Reshaping a helical minibinder against diadenosine tetraphosphate hydrolase

The target was diadenosine tetraphosphate hydrolase from Pseudomonas, or possibly one domain of it. The site was a helical stretch near the end of the chain, mixing nonpolar and charged side chains.

Target sequence: MGWELTVSVDSVIYPLSVVQRTAYALAQNLMIQIRQADNLIHLDAAPTLLAGGTGSVTSAQQARELILRSLNDFALRAQIQHETSGLRELLAAAALRGAGV

The starting binder, 91 residues long, lay against this site mainly through its first and third helices.

Starting sequence: MSLLAEDLIESLRELREFIRELLSSGDFSSSAEEILNEALKIVEEMIKEVEELAESRSEDDEEVMNKMRNMRSAMKNIAKKLEEIAKEERR

Modelled complex:
């Protein structure tokens, strides 16, 4: 279990909150440390010391695929939350303006 | 089952309840109430579509995102209708 990996992403595309959720979700599979520099966020991954069971990650390539898939998943979920939150505010403003509030 | 679809369903249910609460206030003209009921129907139909999508094992994330984009477009149109009614009623 002697692999190391760094995944670097654009913080505009993958905000810190998305990266943090990804690292938290993968904590049983990988040891991930997050570094932020300029427009980049770096995920420094290594094998977890919580080894055992079916959750073990044995190669850097496997870790990279898991991290990238999870980043994309949480980014899409964040986009849904952002868009739907804006819709409630849009409807509230339009409806209350019509009621003369 | 996709967690993305579950997130969208949860968000749509919150929107549905928000619209129901607006309607229950009773402070709207008949024209505004009709438009809010149209919005409620659109949201309820989308919830069913996403629930059916979530039950399919062939679900993919792009279909979920397409439904979210369709909902956004529909609600922006609803908001425009409400604003137009408000301008006409404020004379």
């Amino acid at each position: 279990m002697g692999w190391e990996l760094t995944v670097s992403v654009d913080s505009v595309i993958y905000p810190l909150s998305v990266v943090q959720r990804t690292a938290y979700a993968l904590a049983q599979n990988l040891m991930i440390q997050i570094r932020q520099a300029d427009n980049l966020i770096h995920l420094d991954a290594a094998p977890t010391l919580l080894a055992g069971g079916t959750g073990s990650v044995t190669s850097a390539q496997q870790a990279r695929e898991l991290i990238l898939r999870s980043l994309n998943d949480f980014a899409l979920r964040a986009q849904i939350q952002h868009e739907t939150s804006g819709l409630r505010e849009l409807l509230a403003a339009a409806a209350l303006r019509g009621a003369g509030v | 089952m996709s967690l993305l679809a579950e997130d969208l369903i949860e968000s749509l249910r919150e929107l549905r309840e928000f619209i129901r609460e607006l309607l229950s206030s009773g402070d709207f003209s008949s024209s505004a109430e009709e438009i809010l009921n149209e919005a409620l129907k659109i949201v309820e139909e989308m919830i069913k579509e996403v629930e059916e999508l979530a039950e399919s094992r062939s679900e993919d994330d792009e279909e979920v995102m397409n439904k979210m984009r369709n909902m956004r477009s529909a609600m922006k149109n609803i908001a425009k209708k409400l604003e137009e009614i408000a301008k006409e009623e404020r004379r």

Every structure and effect on binding described here was predicted by computer, not measured. Each variant was built on the incumbent, the best design so far, and compared with it. All mutations were in the binder, and residues belonging to the target are identified as such.

The first variant, L22M, V64I and R72M, was predicted to bind about as tightly as the incumbent. M22 reached target A95 more fully than leucine had, while I64 made no lasting contact. M72 gave up arginine's salt bridge to target E83 but still lay against that residue and target L87, suggesting that nonpolar contact could serve here. The starting design remained the incumbent.

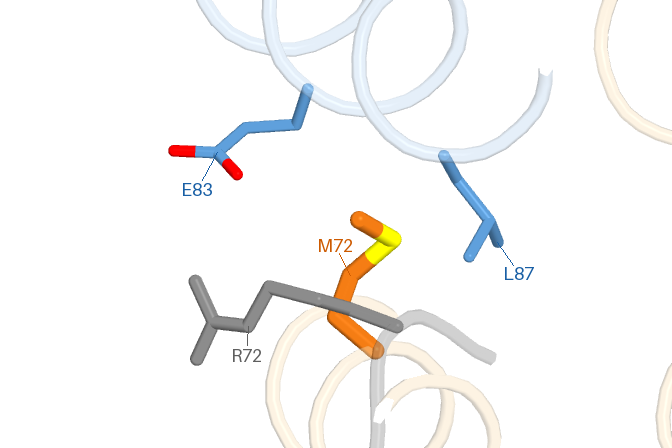
R72M beside target E83 and L87, with the old side chain in gray, the new one in orange and target residues in blue. These views use one predicted model apiece and draw its polar contacts as dashes; the description keeps to bonds found in a majority of the models.

R72Y, I78W and E83V left a far weaker predicted binder. The original residues had met target E83 and L87, L91, and A94, respectively. Two new aromatic rings may have crowded the interface, but the variant could not be placed reliably enough to tell.

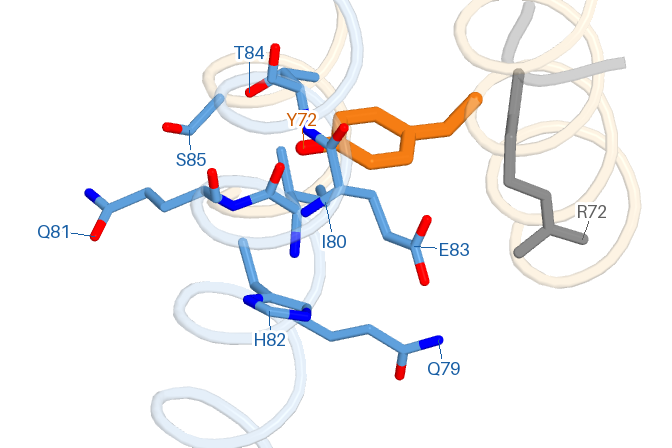
R72Y laid onto the incumbent's pose, near target Q79 through S85.

E14D with R90E made little difference to computed binding and was not kept. The shorter D14 lost the salt bridge to target R88, and E90 lost arginine's hydrogen bond to the backbone of target R97. Neither polar link appeared essential.

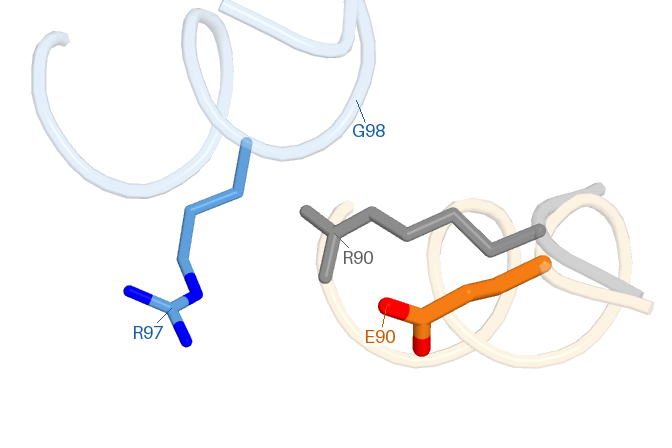
R90E near target R97 and G98.

With L8K, A86P and R90Q in place, predicted binding was far weaker, and the binder's position became uncertain. L8K put a charge where leucine had covered target I80, while A86P put proline inside helix 3, where it cannot donate a backbone hydrogen bond. Either was a plausible cause.

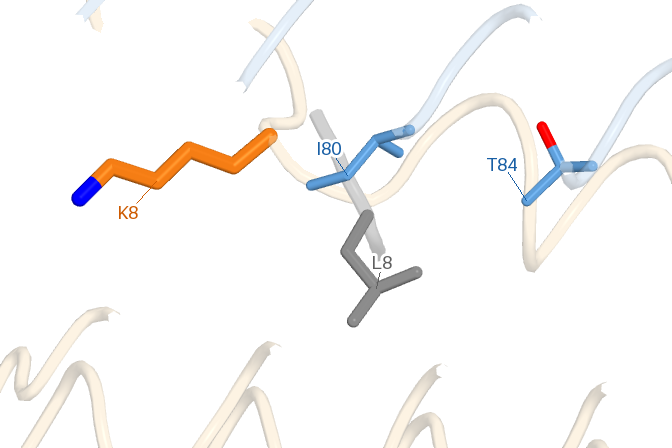
L8K laid onto the incumbent's pose, near target I80 and T84.

Following F28R, M68K and L82F, the target was expected to be bound far less well, and no dependable arrangement emerged. Charges replaced the loop phenylalanine over target A95 and A99 and the methionine against target E83. A ring replaced the leucine beside target A94 and A95. If lysine paired with target E83, that was not enough to offset the losses.

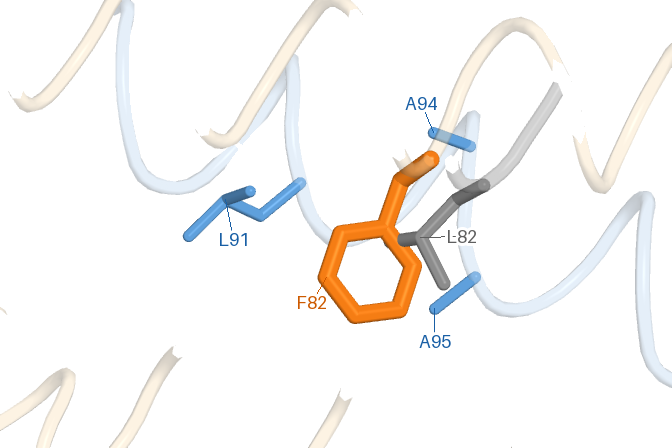
L82F laid onto the incumbent's pose, near target L91, A94 and A95.

The L4A, L82V variant was predicted to bind far less tightly, with no well-defined complex. L4 had spanned target L76, R77 and I80, and L82 had covered target A94 and A95. Shortening both probably removed nonpolar contact at opposite ends of the site.

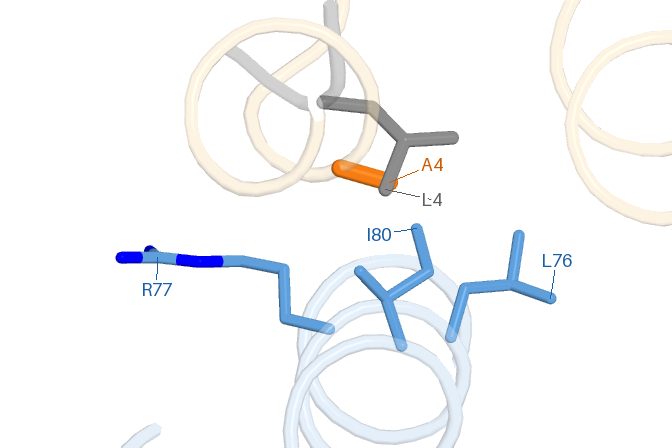
L4A near target L76, R77 and I80.

M68Y and A79D also left a far weaker binder in the prediction, and its placement was unreliable. Tyrosine brought a ring and a hydroxyl to the position beside target E83. Aspartate put a charge where alanine had touched target L90, a likely penalty, although the two effects could not be separated.

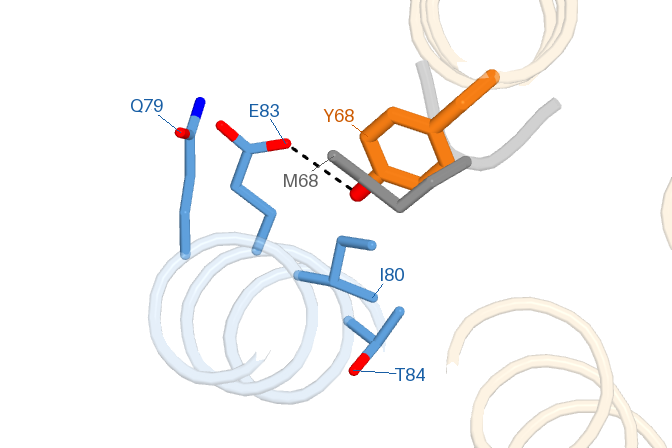
M68Y near target Q79, I80, E83 and T84.

At the same positions, M68E with A79M amounted to a large computed loss, again without a trustworthy complex. Glutamate may have been repelled by target E83, and methionine may have been too long for the space alanine filled against target L90.

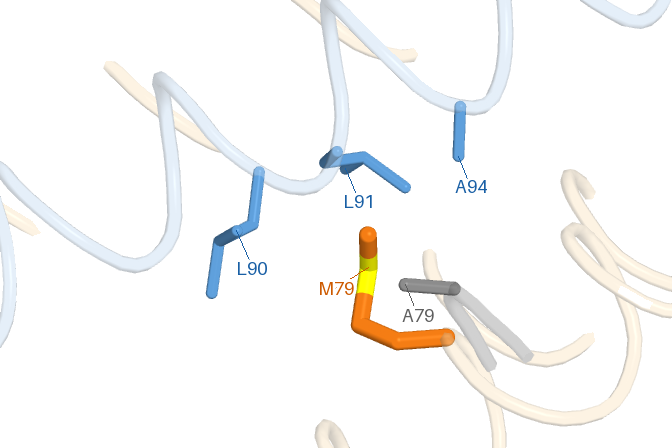
A79M near target L90, L91 and A94.

With D27W, E83Y and R90Q in place, modelled binding was about the same. W27 reached target L96, Y83 touched target R97 as well as A94, and Q90 retained the hydrogen bond to the backbone of target R97. Added contact at this edge brought no net benefit, so the incumbent stood. The tolerance of R90Q here also pointed to L8K or A86P as the cause of the earlier loss.

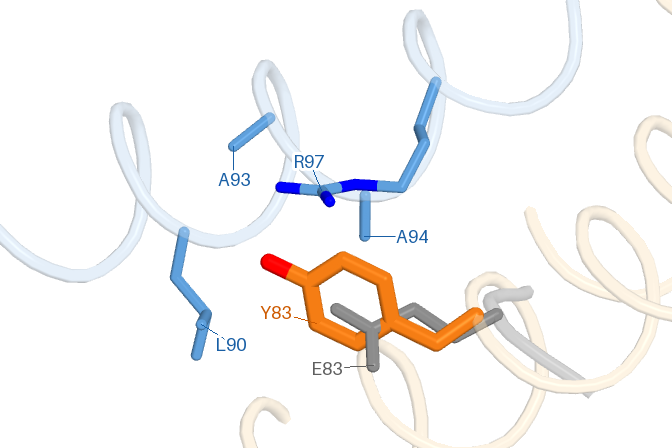
E83Y near target L90, A93, A94 and R97.

Following L4M, L8F and R90Y, the target was predicted to be held far less well, in no clear orientation. Both leucines had rested against target I80. Their replacements were still nonpolar, so shape may have mattered there, although a cost from tyrosine near target R97 could not be excluded.

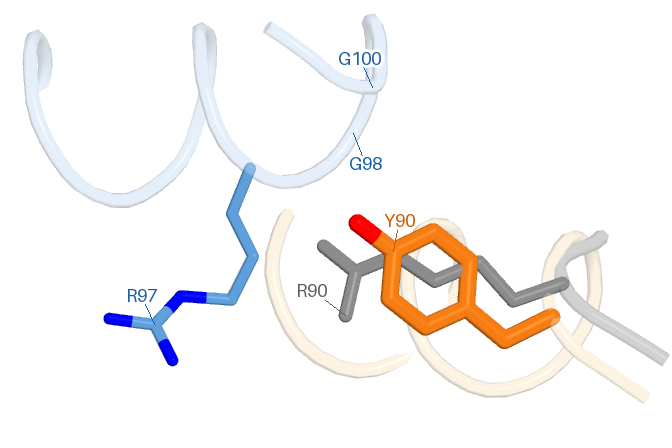
R90Y laid onto the incumbent's pose, near target R97, G98 and G100.

The D7T, S11A, M68F variant was expected to bind far more tightly, and it became the incumbent. T7 gave up aspartate's salt bridge to target R77 but touched target R77, I80 and Q81. A11 stayed against target T84 without serine's hydrogen bond. F68 covered target I80 as well as E83, and binder M71 now met target L87. Together, the mutations seemed to trade polar links for better burial of target I80, though none could be credited alone.

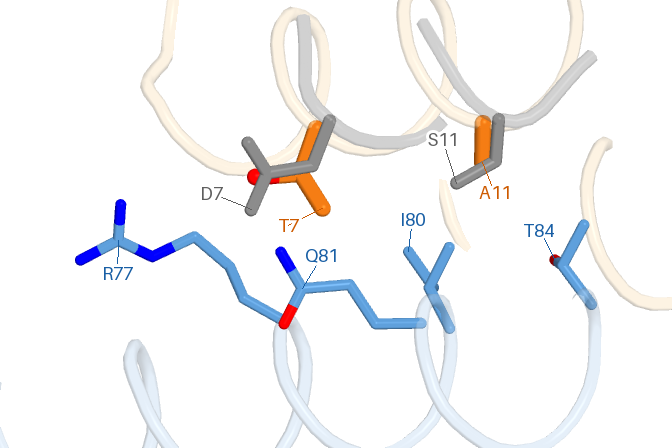
D7T and S11A beside target R77, I80, Q81 and T84.

D27P with M75Q left a weaker predicted binder. Position 27 only grazed target A99 before and after. Q75 still touched target L87, but a polar amide is a poorer partner for leucine than methionine is, which may explain the decline.

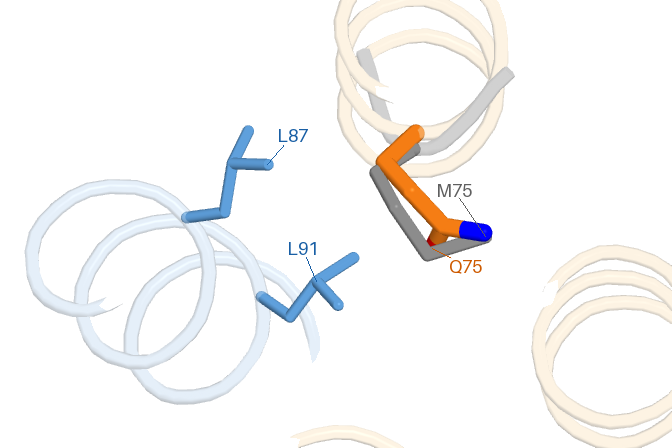
M75Q near target L87 and L91.

I19Q with R72F was a large loss for computed binding. Q19 set an amide against target L91, which binder I78 no longer touched. F72 stayed against target E83 and L87 without the salt bridge. Since an earlier variant had tolerated losing that bridge, the amide or the bulky ring seemed the likelier problem.

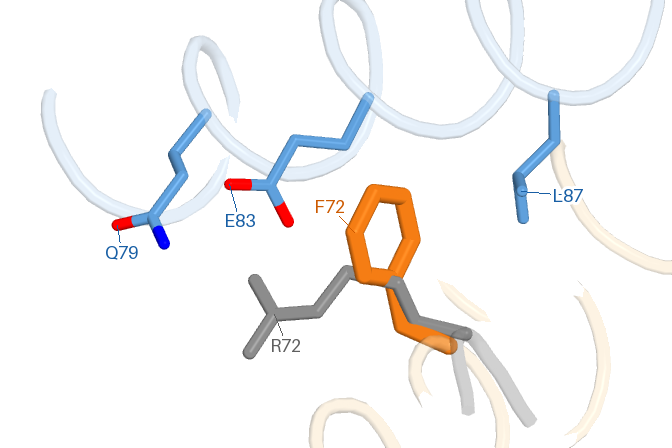
R72F near target Q79, E83 and L87.

With L4S and K76L in place, predicted binding was far weaker. Serine lost leucine's contact with target L76 and only brushed target R77 and I80. The binder's new L76 settled against target L87, and T7 gained a hydrogen bond to target R77, but these apparently could not replace the leucine at position 4.

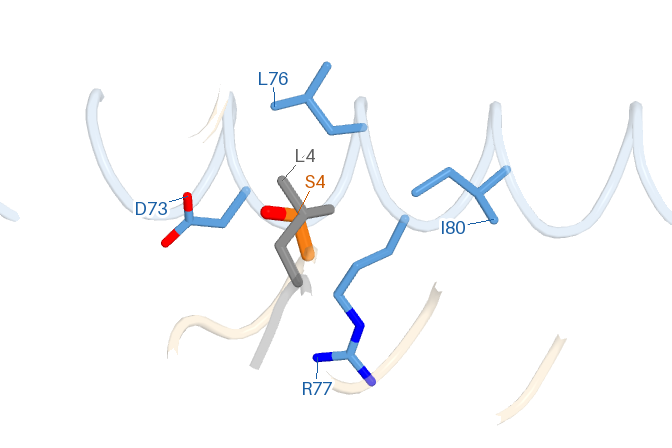
L4S near target D73, L76, R77 and I80.

Following F68H, M71F and K87E, the target was expected to be bound far less well. H68 kept contact with target I80 and formed a hydrogen bond to target E83. F71 touched target L87 as methionine had, and binder position 87 still had no persistent partner. The contacts did not explain so large a drop.

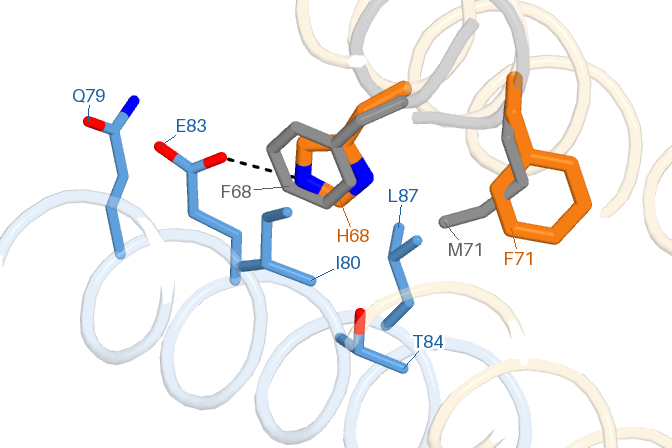
F68H and M71F near target Q79, I80, E83, T84 and L87.

The I19L, A32K, R72M variant was predicted to bind as well as the incumbent, which was retained. L19 drew back from target L91, while K32, on helix 2, made new hydrogen bonds to the backbone of target A95 and R97. M72 again lay against target E83 and L87, further evidence that the salt bridge was dispensable.

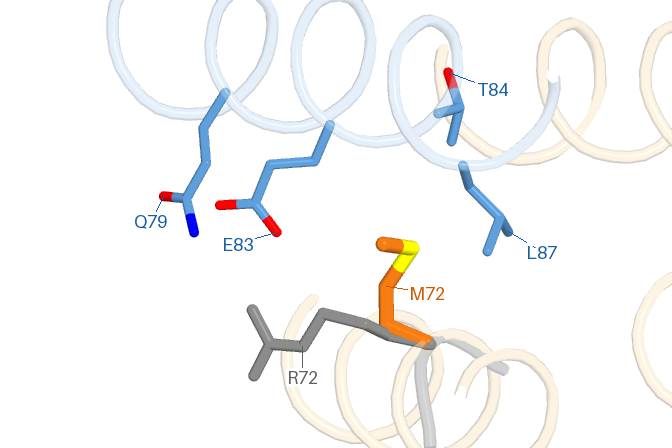
R72M near target Q79, E83, T84 and L87.

F18W, F28V and L82V left a far weaker binder in the model. W18 added target L91 to its contacts with target R88 and A92, but binder E14 lost its salt bridge to R88. V28 no longer reached target A99, and V82 no longer reached target A95. The shorter valines probably uncovered this end of the site, though tryptophan's bulk may have contributed.

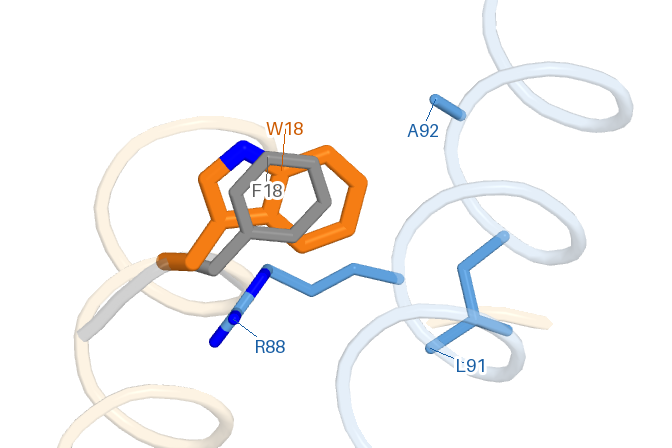
F18W beside target R88, L91 and A92.

L3P with F18L was a gain for predicted binding, and this variant became the incumbent. P3 kept the contact with target R77 and sat at the start of helix 1, where proline is usually tolerated. L18 still met target R88 and A92, while binder E14 lay more closely along R88 and binder K76 reached target L87. The smaller leucine may have let the helices seat better, but its effect was not isolated.

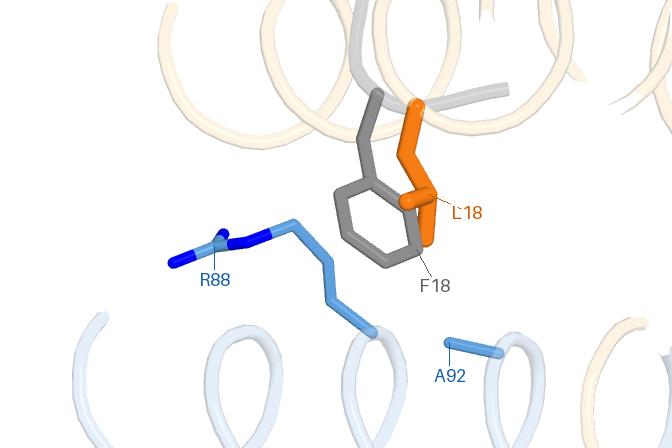
F18L beside target R88 and A92.

With F68H and M75Q in place, computed binding was weaker, and the pair was discarded. Phenylalanine had covered target I80, E83 and now T84, whereas histidine touched I80 and hydrogen-bonded to E83. Q75 met target L87 and L91, while binder I19 and M71 lost contact with target L91 and L87, respectively. Polar groups again seemed ill suited to this leucine-rich surface.

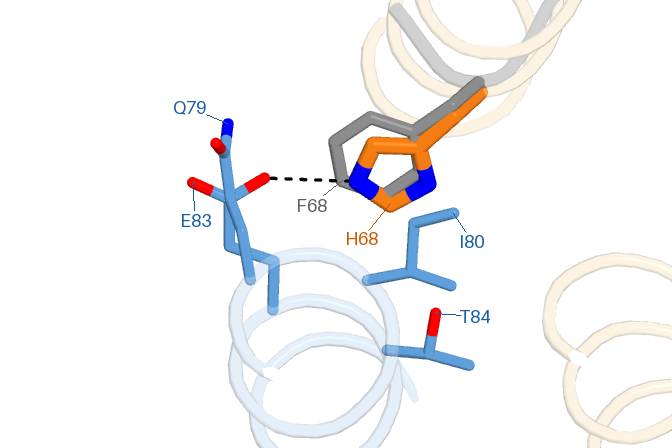
F68H near target Q79, I80, E83 and T84.

The best design therefore carried L3P, D7T, S11A, F18L and M68F. It was predicted to bind far better than the starting design, with a confidently modelled interface.

Final sequence: MSPLAETLIEALRELRELIRELLSSGDFSSSAEEILNEALKIVEEMIKEVEELAESRSEDDEEVMNKFRNMRSAMKNIAKKLEEIAKEERR

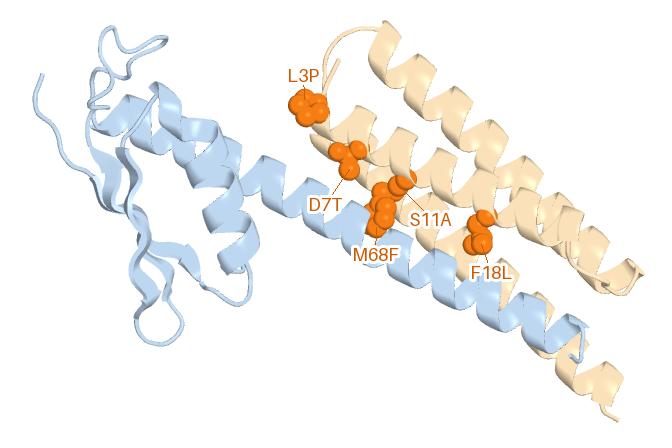
The final complex, with the target in pale blue, the binder in pale orange and side chains that differ from the start as orange spheres.

The predictions favored close nonpolar coverage along the target's helical face, although every lesson came from combined mutations. Around target L76, I80 and T84, they favored binder leucines at 4 and 8, threonine at 7, alanine at 11 and phenylalanine at 68. Along target L87 through A92, they favored leucine at 18, aliphatic residues at 19 and 78, methionine at 75 and a small alanine at 79. Over target A94, A95 and A99, they favored keeping binder L82 and F28.

Polar links from binder positions 14, 72 and 90 appeared negotiable, although variants with an aromatic residue at 72 fared poorly. The changes to avoid, by these predictions, were shortening the leucines at 4 and 82 and placing charges or amides against the target's nonpolar side chains.